The target is a bacterial SAV-6107-like HEPN domain-containing protein.

Target sequence: MSLERLLAQDRLKRHKTSKKEITNLLRLIRRDLKDARVKGLSLDRKFATVYNAILQAATVFLYCKRYKPKGAGHHFTVFQAMKEILGKDYYDLADYFDACRAKRNITDYDYAGTISKAEVHEIIREAEKFLDIVLDWLKRHYPKYIDKK

Starting minibinder sequence: SQDEEDEEFLRRHGPDLSEEQREVFRETMRELAERYPDLSEEQVRTARHLLVMLLRGAGAKKGRKAFLEYMDRELN

In silico complex, binder last:
């Protein structure tokens, strides 16, 4: 589904981003990934923290395209927009991220304690790889938002 | 076909699952398709990821139960 169609469905709105906004998002993403590795944090909390970093990272693509998610289902909308921006090679990754959203919701209320060590290791690994994807994409397409000059 | 896609998905994303968990994955995905024949390819792909995560995290019985309850709530 195209970004214009999501906008027409009132699931996105127009948004003008800035270097300051993108730089701040990247800082928060890195902080969340660091916090998720803190000893003593429950597996459920580590998973949720990394998921939040993933959501923020996917939002960078939307901001660069001058969109912002809108409405109650905006997490799903972010991953749909990610697919449109990045293309079919990232469909499986975006579907995995949406499943992480669902899993986090399930474990918060109904099935607490069902996040395994292996799942936390996997989501951390995938989030770190995804941050690299975001940074490479910014360097290629929007260097003005990450240029230190 | 769904059965072929389910097997490819298990090979790629579920190599650590037990044989019991893999069989529950197959049965549960068939049951999902029977209950909700009009799911989009996107919904089916997300469902596969979620089911593997739930089977891995909660085991075959609890994972299947959590998955079907969630999907029923989401789709109804």
């Amino acid at each position: 589904m195209s970004l214009e169609r999501l906008l027409a469905q009132d699931r996105l709105k127009r948004h003008k981003t800035s270097k300051k906004e993108i730089t701040n998002l990247l800082r928060l993403i890195r902080r969340d990934l660091k916090d998720a590795r803190v000893k003593g944090l429950s597996l459920d909390r580590k998973f949720a923290t990394v998921y939040n970093a993933i959501l923020q990272a996917a939002t960078v693509f939307l901001y660069c395209k001058r969109y912002k998610p809108k409405g109650a289902g905006h997490h799903f909308t972010v991953f749909q927009a990610m697919k449109e921006i990045l293309g079919k090679d990232y469909y499986d990754l975006a579907d995995y991220f949406d499943a992480c959203r669902a899993k986090r919701n399930i474990t918060d209320y109904d099935y607490a304690g069902t996040i395994s060590k292996a799942e936390v290791h996997e989501i951390i690994r995938e989030a770190e790889k995804f941050l690299d994807i975001v940074l490479d994409w910014l360097k290629r397409h929007y260097p003005k938002y990450i240029d230190k000059k | 076909s769904q059965d072929e896609e389910d097997e490819e998905f298990l090979r790629r994303h579920g190599p650590d699952l037990s044989e019991e968990q893999r069989e529950v994955f197959r049965e549960t995905m068939r049951e999902l398709a029977e209950r909700y024949p009009d799911l989009s390819e996107e919904q089916v792909r997300t469902a596969r990821h979620l089911l593997v995560m739930l089977l891995r995290g909660a085991g075959a019985k609890k994972g299947r139960k959590a998955f079907l309850e969630y999907m029923d709530r989401e789709l109804n």

All structures and effects on binding described here are computed predictions, not measurements.

## Round 1: Positions 54 and 69

What happens if the binder takes L54W in helix 3 and E69L in helix 4? Predicted binding is far weaker. In the starting design, Leu54 rests against the target's Lys103 and Ile106, and Glu69 hydrogen-bonds to its Tyr111. Tryptophan may be too bulky, and leucine cannot make that bond, but the variant has no reliable placement to show which matters.

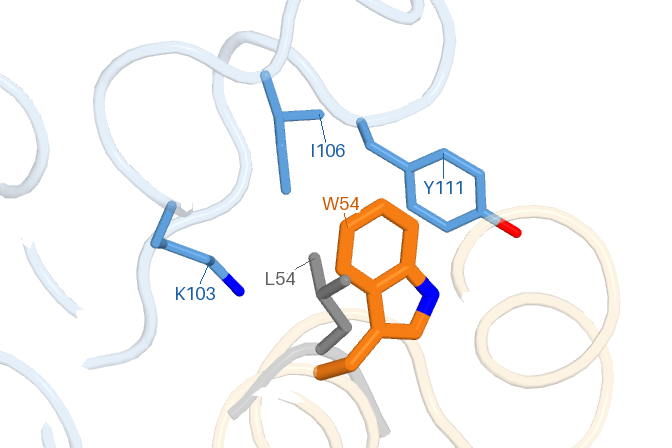
L54W near Lys103, Ile106 and Tyr111, with the old side chain gray, the new one orange and target residues blue. Here and below, any dashes link polar atoms that lie close in one sampled model; the text counts only contacts that most of the models share.

## Round 2: Positions 53 and 58

How does helix 3 respond to M53Y with A58T? The modelled interaction gets much weaker. Met53 lies among the target's Tyr96, Ala99, Cys100 and Lys103, with a backbone hydrogen bond to that lysine, while Ala58 touches target Thr114. A rigid ring may not fit where flexible methionine does, though the new arrangement is uncertain and either replacement could be responsible.

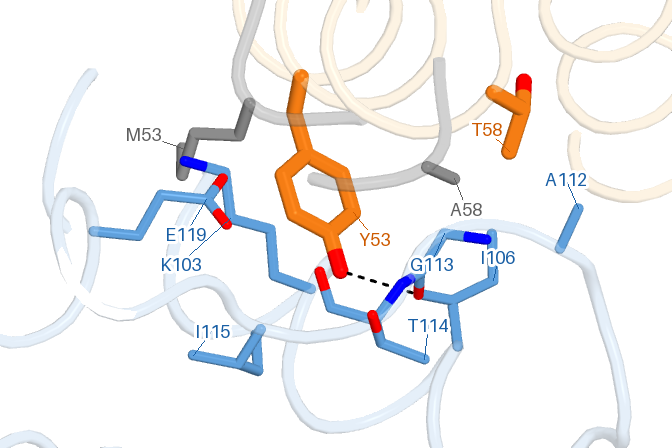
M53Y and A58T, with target residues including Lys103, Ile106, Thr114 and Glu119.

## Round 3: Positions 49 and 73

What if histidine and arginine trade places, through H49R and R73H? This is predicted to impair binding severely. His49 in helix 3 hydrogen-bonds to the target's Asp92, and Arg73 in helix 4 forms a salt bridge with its Asp110. No dependable complex emerges, but a shorter, mostly neutral histidine would probably struggle to keep that bridge.

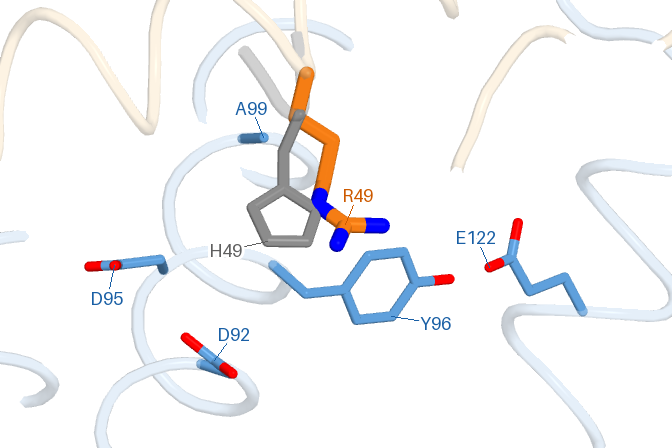
H49R beside the target's Asp92, Asp95 and Tyr96.

## Round 4: Position 66

What does a larger side chain, A66I, do in helix 4? Predicted binding is stronger. Alanine touches only the target's Tyr111, whereas isoleucine also reaches its Ile106. Burying more of this nonpolar patch plausibly outweighs the loosened contact between binder Ala58 and target Thr114. A66I is carried forward in the best design so far.

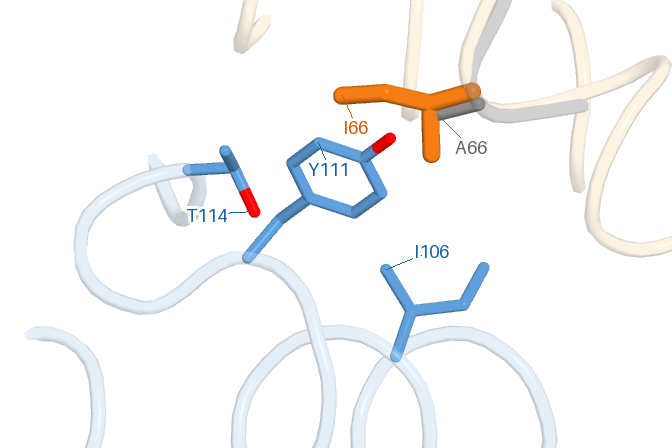
A66I with the target's Ile106, Tyr111 and Thr114.

## Round 5: Position 53

With Ile66 in place, how does M53V fare? The modelled interaction becomes far weaker, and the binder can no longer be positioned with confidence. Valine is nonpolar but short and branched close to the backbone, so it probably cannot span the target's surface from Tyr96 to Lys103 as methionine does.

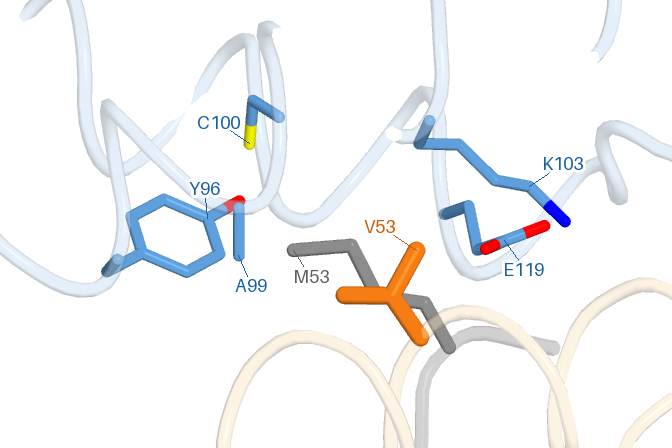
M53V among the target's Tyr96, Ala99, Cys100 and Lys103.

## Round 6: Positions 50 and 58

Where do L50F and A58S lead, both in helix 3? Together they are predicted to impair binding. Phe50 meets the same target residues as leucine, Ala102, Lys103 and Ile106, while Ser58, like alanine, only grazes target Thr114. Meanwhile the binder's Leu54 loses contact with Ile106, which suggests that the ring disturbs its neighbour without finding a new partner.

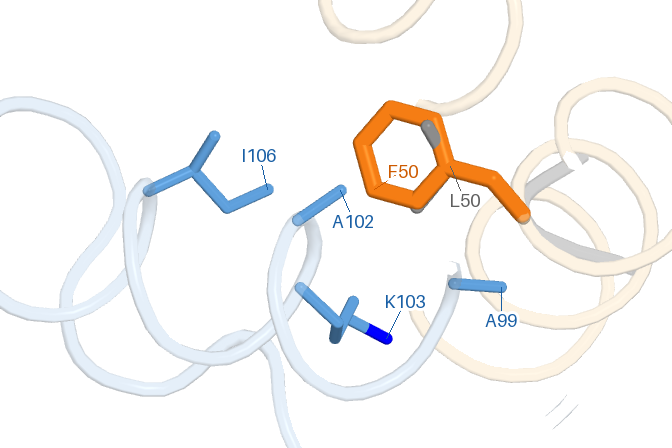
L50F against the target's Ala99, Ala102, Lys103 and Ile106.

## Round 7: Position 49

How does an acidic replacement, H49E, compare? Predicted binding is much weaker. Besides bonding to the target's Asp92, histidine leans on its Asp95 and Tyr96. The variant's structure is too uncertain to read, but a negative charge beside those aspartates is likely to be repelled. Charge may not be everything here, since the earlier pair containing H49R also fares badly.

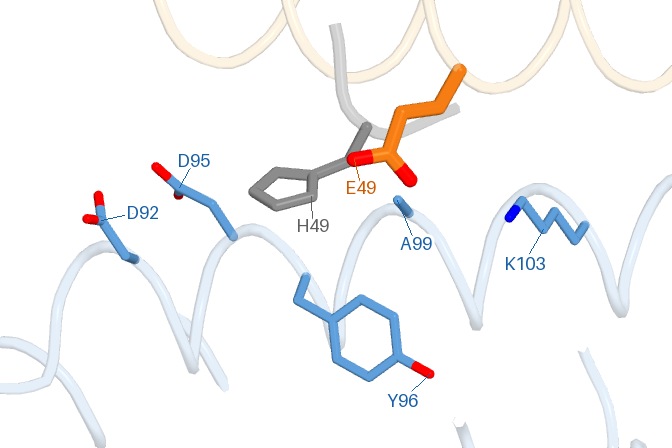
H49E near the target's Asp92, Asp95 and Tyr96.

## Round 8: Positions 45 and 46

What follows from changing neighbours in helix 3, with R45E and T46S? The pair is predicted to impair binding greatly. Arg45 forms a salt bridge with target Asp95, despite sitting near the target's positive Lys83. Glu45 still touches Asp95 but loses the bridge and lies near the like-charged target Asp92.

Ser46 exchanges threonine's packing against target Asp98 and Ala99 for a hydrogen bond to Asp98. Elsewhere, binder Arg12 pairs with Asp92, and binder Glu42 no longer sits close to Asp95. These gains apparently fail to offset the reversed charge, the lost packing or both.

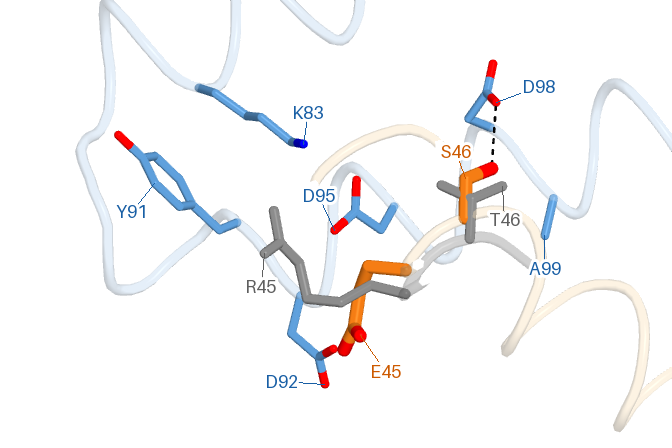
R45E and T46S with the target's Lys83, Asp92, Asp95, Asp98 and Ala99.

## Round 9: Position 57

Does adding a side chain to helix 3 through G57N make a difference? Predicted binding stays about the same. Glycine hardly reaches the target, whereas asparagine hydrogen-bonds to its Ser116 and Glu119. However, binder Met53 loses contact with target Cys100, and binder Arg56 loses its salt bridge to target Glu122. Gains and losses seem to cancel, and Gly57 stays.

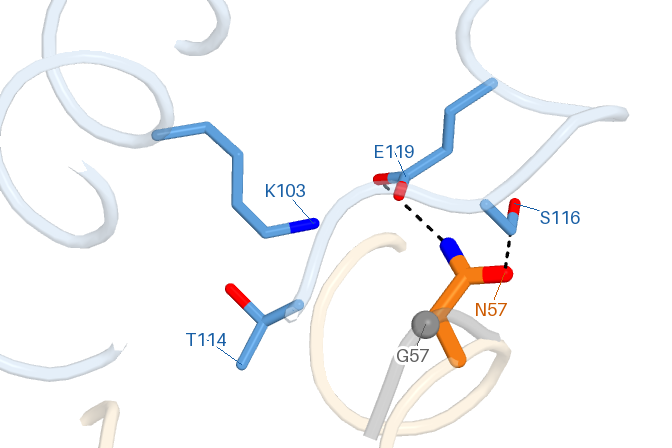
G57N beside the target's Thr114, Ser116 and Glu119.

## Round 10: Position 53

What about M53E, which puts a charge on a side chain of similar length? The modelled interaction weakens sharply, leaving no trustworthy picture of the complex. Glutamate might seem a partner for the target's Lys103, but methionine also covers its Tyr96, Ala99 and Cys100, where shielding a carboxylate from water would probably be costly.

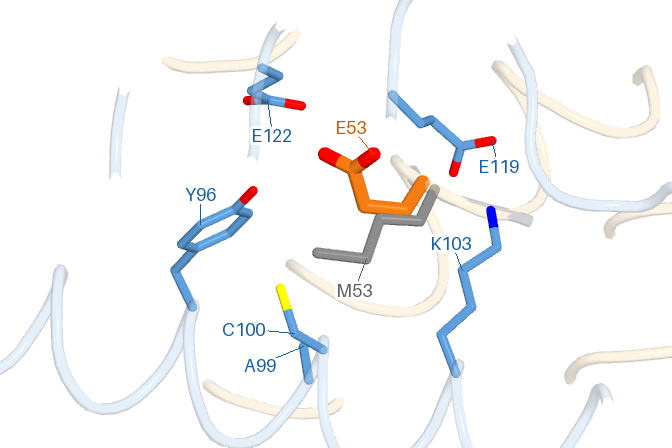
M53E amid the target's Tyr96, Ala99, Cys100, Lys103 and Glu119.

## Round 11: Position 70

What is the effect of Y70K in helix 4? It is predicted to impair binding heavily. The tyrosine ring lies against the target's Ala102 and Ile106. Lysine's contacts cannot be assigned reliably, but a slender, charged chain is presumably a poor substitute for a broad ring over this nonpolar surface.

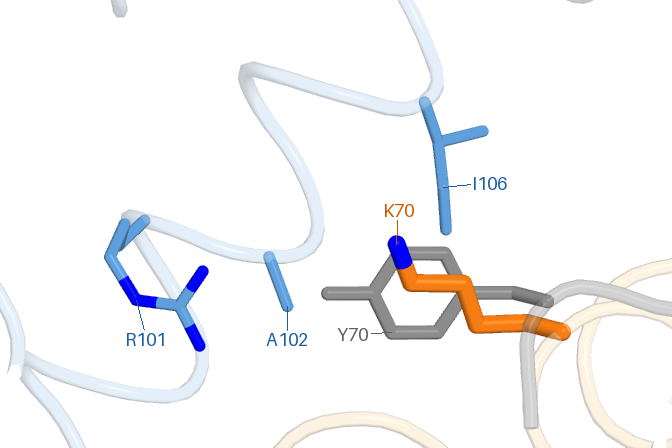
Y70K next to the target's Arg101, Ala102 and Ile106.

## Round 12: Position 46

Does it matter if a hydroxyl becomes a methyl, as in T46V? The modelled interaction gets stronger. Valine keeps threonine's contacts with the target's Asp98 and Ala99 and adds its Asp95. Even acidic residues offer carbon atoms for packing, and a compact nonpolar branch seems to suit them here. T46V joins A66I in the best design so far.

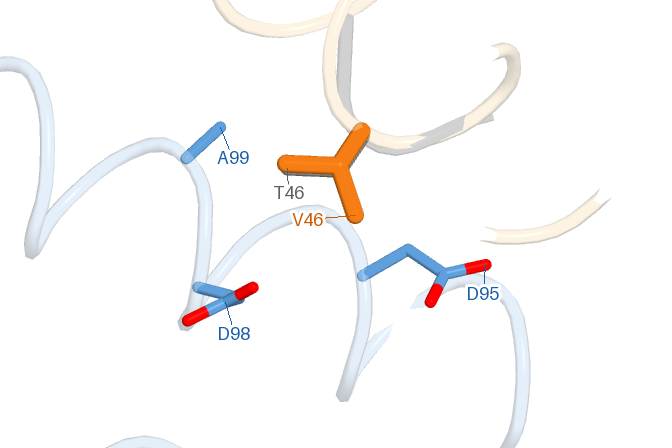
T46V against the target's Asp95, Asp98 and Ala99.

## Round 13: Position 53

How does a positive charge, M53R, play out? Predicted binding is far weaker. Arginine touches the target's Tyr96 and forms a salt bridge with its Glu122, but gives up methionine's contacts with Ala99, Cys100 and Lys103, including the backbone hydrogen bond. Binder Arg56 also loses its own bridge to Glu122, so the design appears to sacrifice packing merely to exchange one bridge for another.

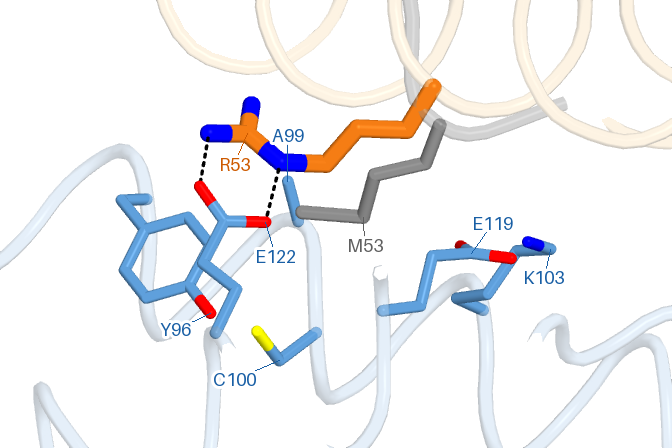
M53R with the target's Tyr96, Ala99, Cys100, Lys103 and Glu122.

## Round 14: Positions 42 and 57

What comes of E42R and G57A, toward opposite ends of helix 3? The modelled interaction gets much weaker. Glu42 pairs with the target's Lys83 but sits near its negative Asp95. Arg42 pairs with target Asp98 instead, and both side chains touch target Phe76.

Ala57 makes little contact, yet binder Met53 loses its backbone hydrogen bond to target Lys103. Either replacement might shift the helix, and the contacts do not settle the cause.

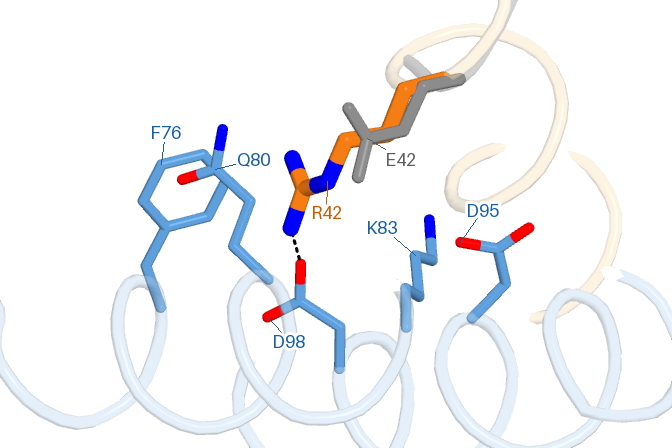
E42R near the target's Phe76, Lys83, Asp95 and Asp98.

## Round 15: Positions 53 and 58

How do two nonpolar replacements, M53L and A58I, fare together? Predicted binding is weaker. Leu53 preserves the contacts with target Ala99, Cys100 and Lys103, keeps the backbone hydrogen bond and adds target Glu119. Ile58 settles against target Thr114, which alanine only brushes. These contacts do not explain the decline, a reminder that touching more need not mean fitting better.

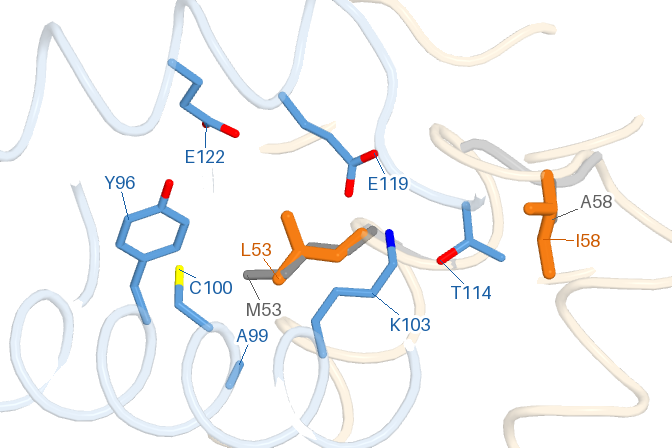
M53L and A58I with the target's Ala99, Cys100, Lys103, Thr114 and Glu119.

## Round 16: Position 46

What does the long, charged side chain of V46R bring? It is predicted to impair binding. Arginine forms a salt bridge with the target's Asp98 and reaches its Phe76, but loses valine's contact with Ala99 and approaches the target's positive Lys83. Repulsion and a poorer fit may cost more than the bridge returns, and Val46 stays.

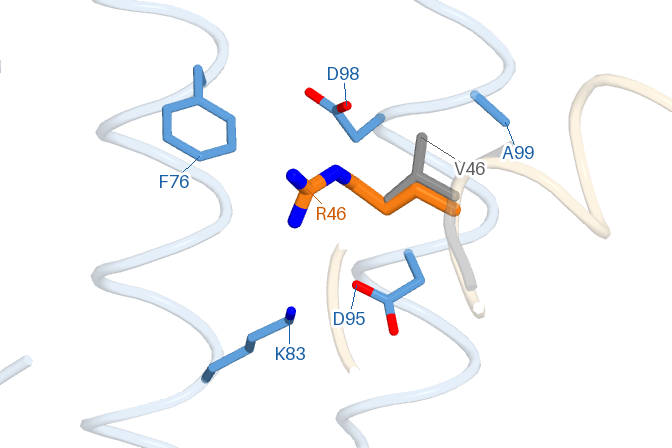
V46R among the target's Phe76, Lys83, Asp95, Asp98 and Ala99.

## Round 17: Positions 42 and 75

What happens with E42S in helix 3 and L75N in helix 4? The pair is predicted to improve binding greatly, and both are kept. Ser42 gives up glutamate's salt bridge to target Lys83 and its contact with Phe76, but hydrogen-bonds to Lys83 and target Asp95, turning a likely repulsion from that aspartate into an attraction. Neither leucine nor asparagine at 75 contacts the target consistently.

Elsewhere, binder Met53 gains target Glu119 and binder Ala58 regains target Thr114, while the binder's His13 loses its hydrogen bond to target Asp92 and its His49 stops resting on Asp95. Ser42 is the more visible explanation, but its effect cannot be separated from that of L75N.

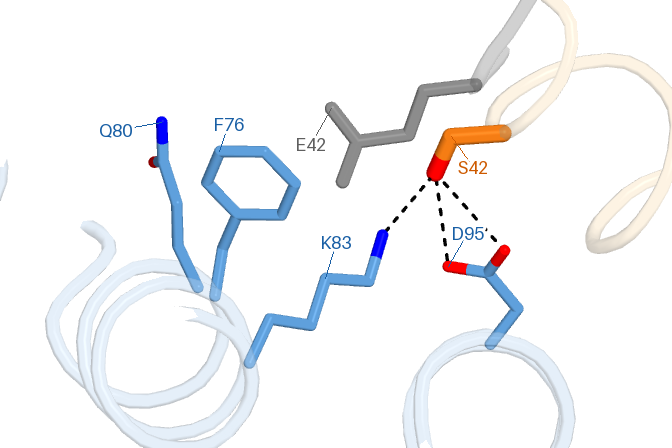
E42S beside the target's Phe76, Gln80, Lys83 and Asp95.

## What the predictions favor

The best design overall carries E42S, T46V, A66I and L75N, and its predicted binding is far stronger than that of the starting design.

Final sequence: SQDEEDEEFLRRHGPDLSEEQREVFRETMRELAERYPDLSESQVRVARHLLVMLLRGAGAKKGRKIFLEYMDRENN

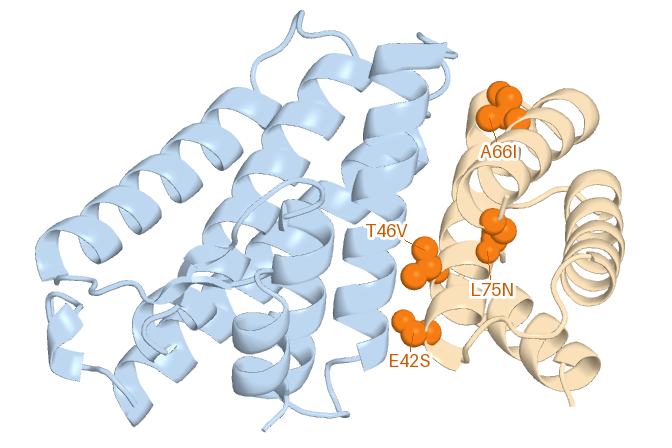
The final complex, with the target pale blue, the binder pale orange and the side chains changed by E42S, T46V, A66I and L75N as orange spheres.

The predictions favor a closely fitted, largely nonpolar centre on binder helices 3 and 4, covering the target's Ala99, Ala102, Lys103, Ile106 and Tyr111. That means compact valine at 46, flexible methionine at 53, isoleucine at 66 and the tyrosine ring at 70. Leucine seems suitable at 50 and 54, though both are varied only alongside other replacements.

Around this centre, the favored design matches the target's polar groups: small, neutral Ser42 with target Lys83 and Asp95, Arg45 with target Asp95, His49 with target Asp92, Arg56 with target Glu122, Glu69 with target Tyr111, and Arg73 with target Asp110.

The predictions argue against charged or short side chains at binder position 53, glutamate at 49, lysine at 70 and arginine at 46. Paired replacements also cast doubt on rings at 50, 53 and 54 and on reversed charges at 42 and 45. On this surface, a new salt bridge or hydrogen bond is not expected to help when it comes at the expense of the central packing.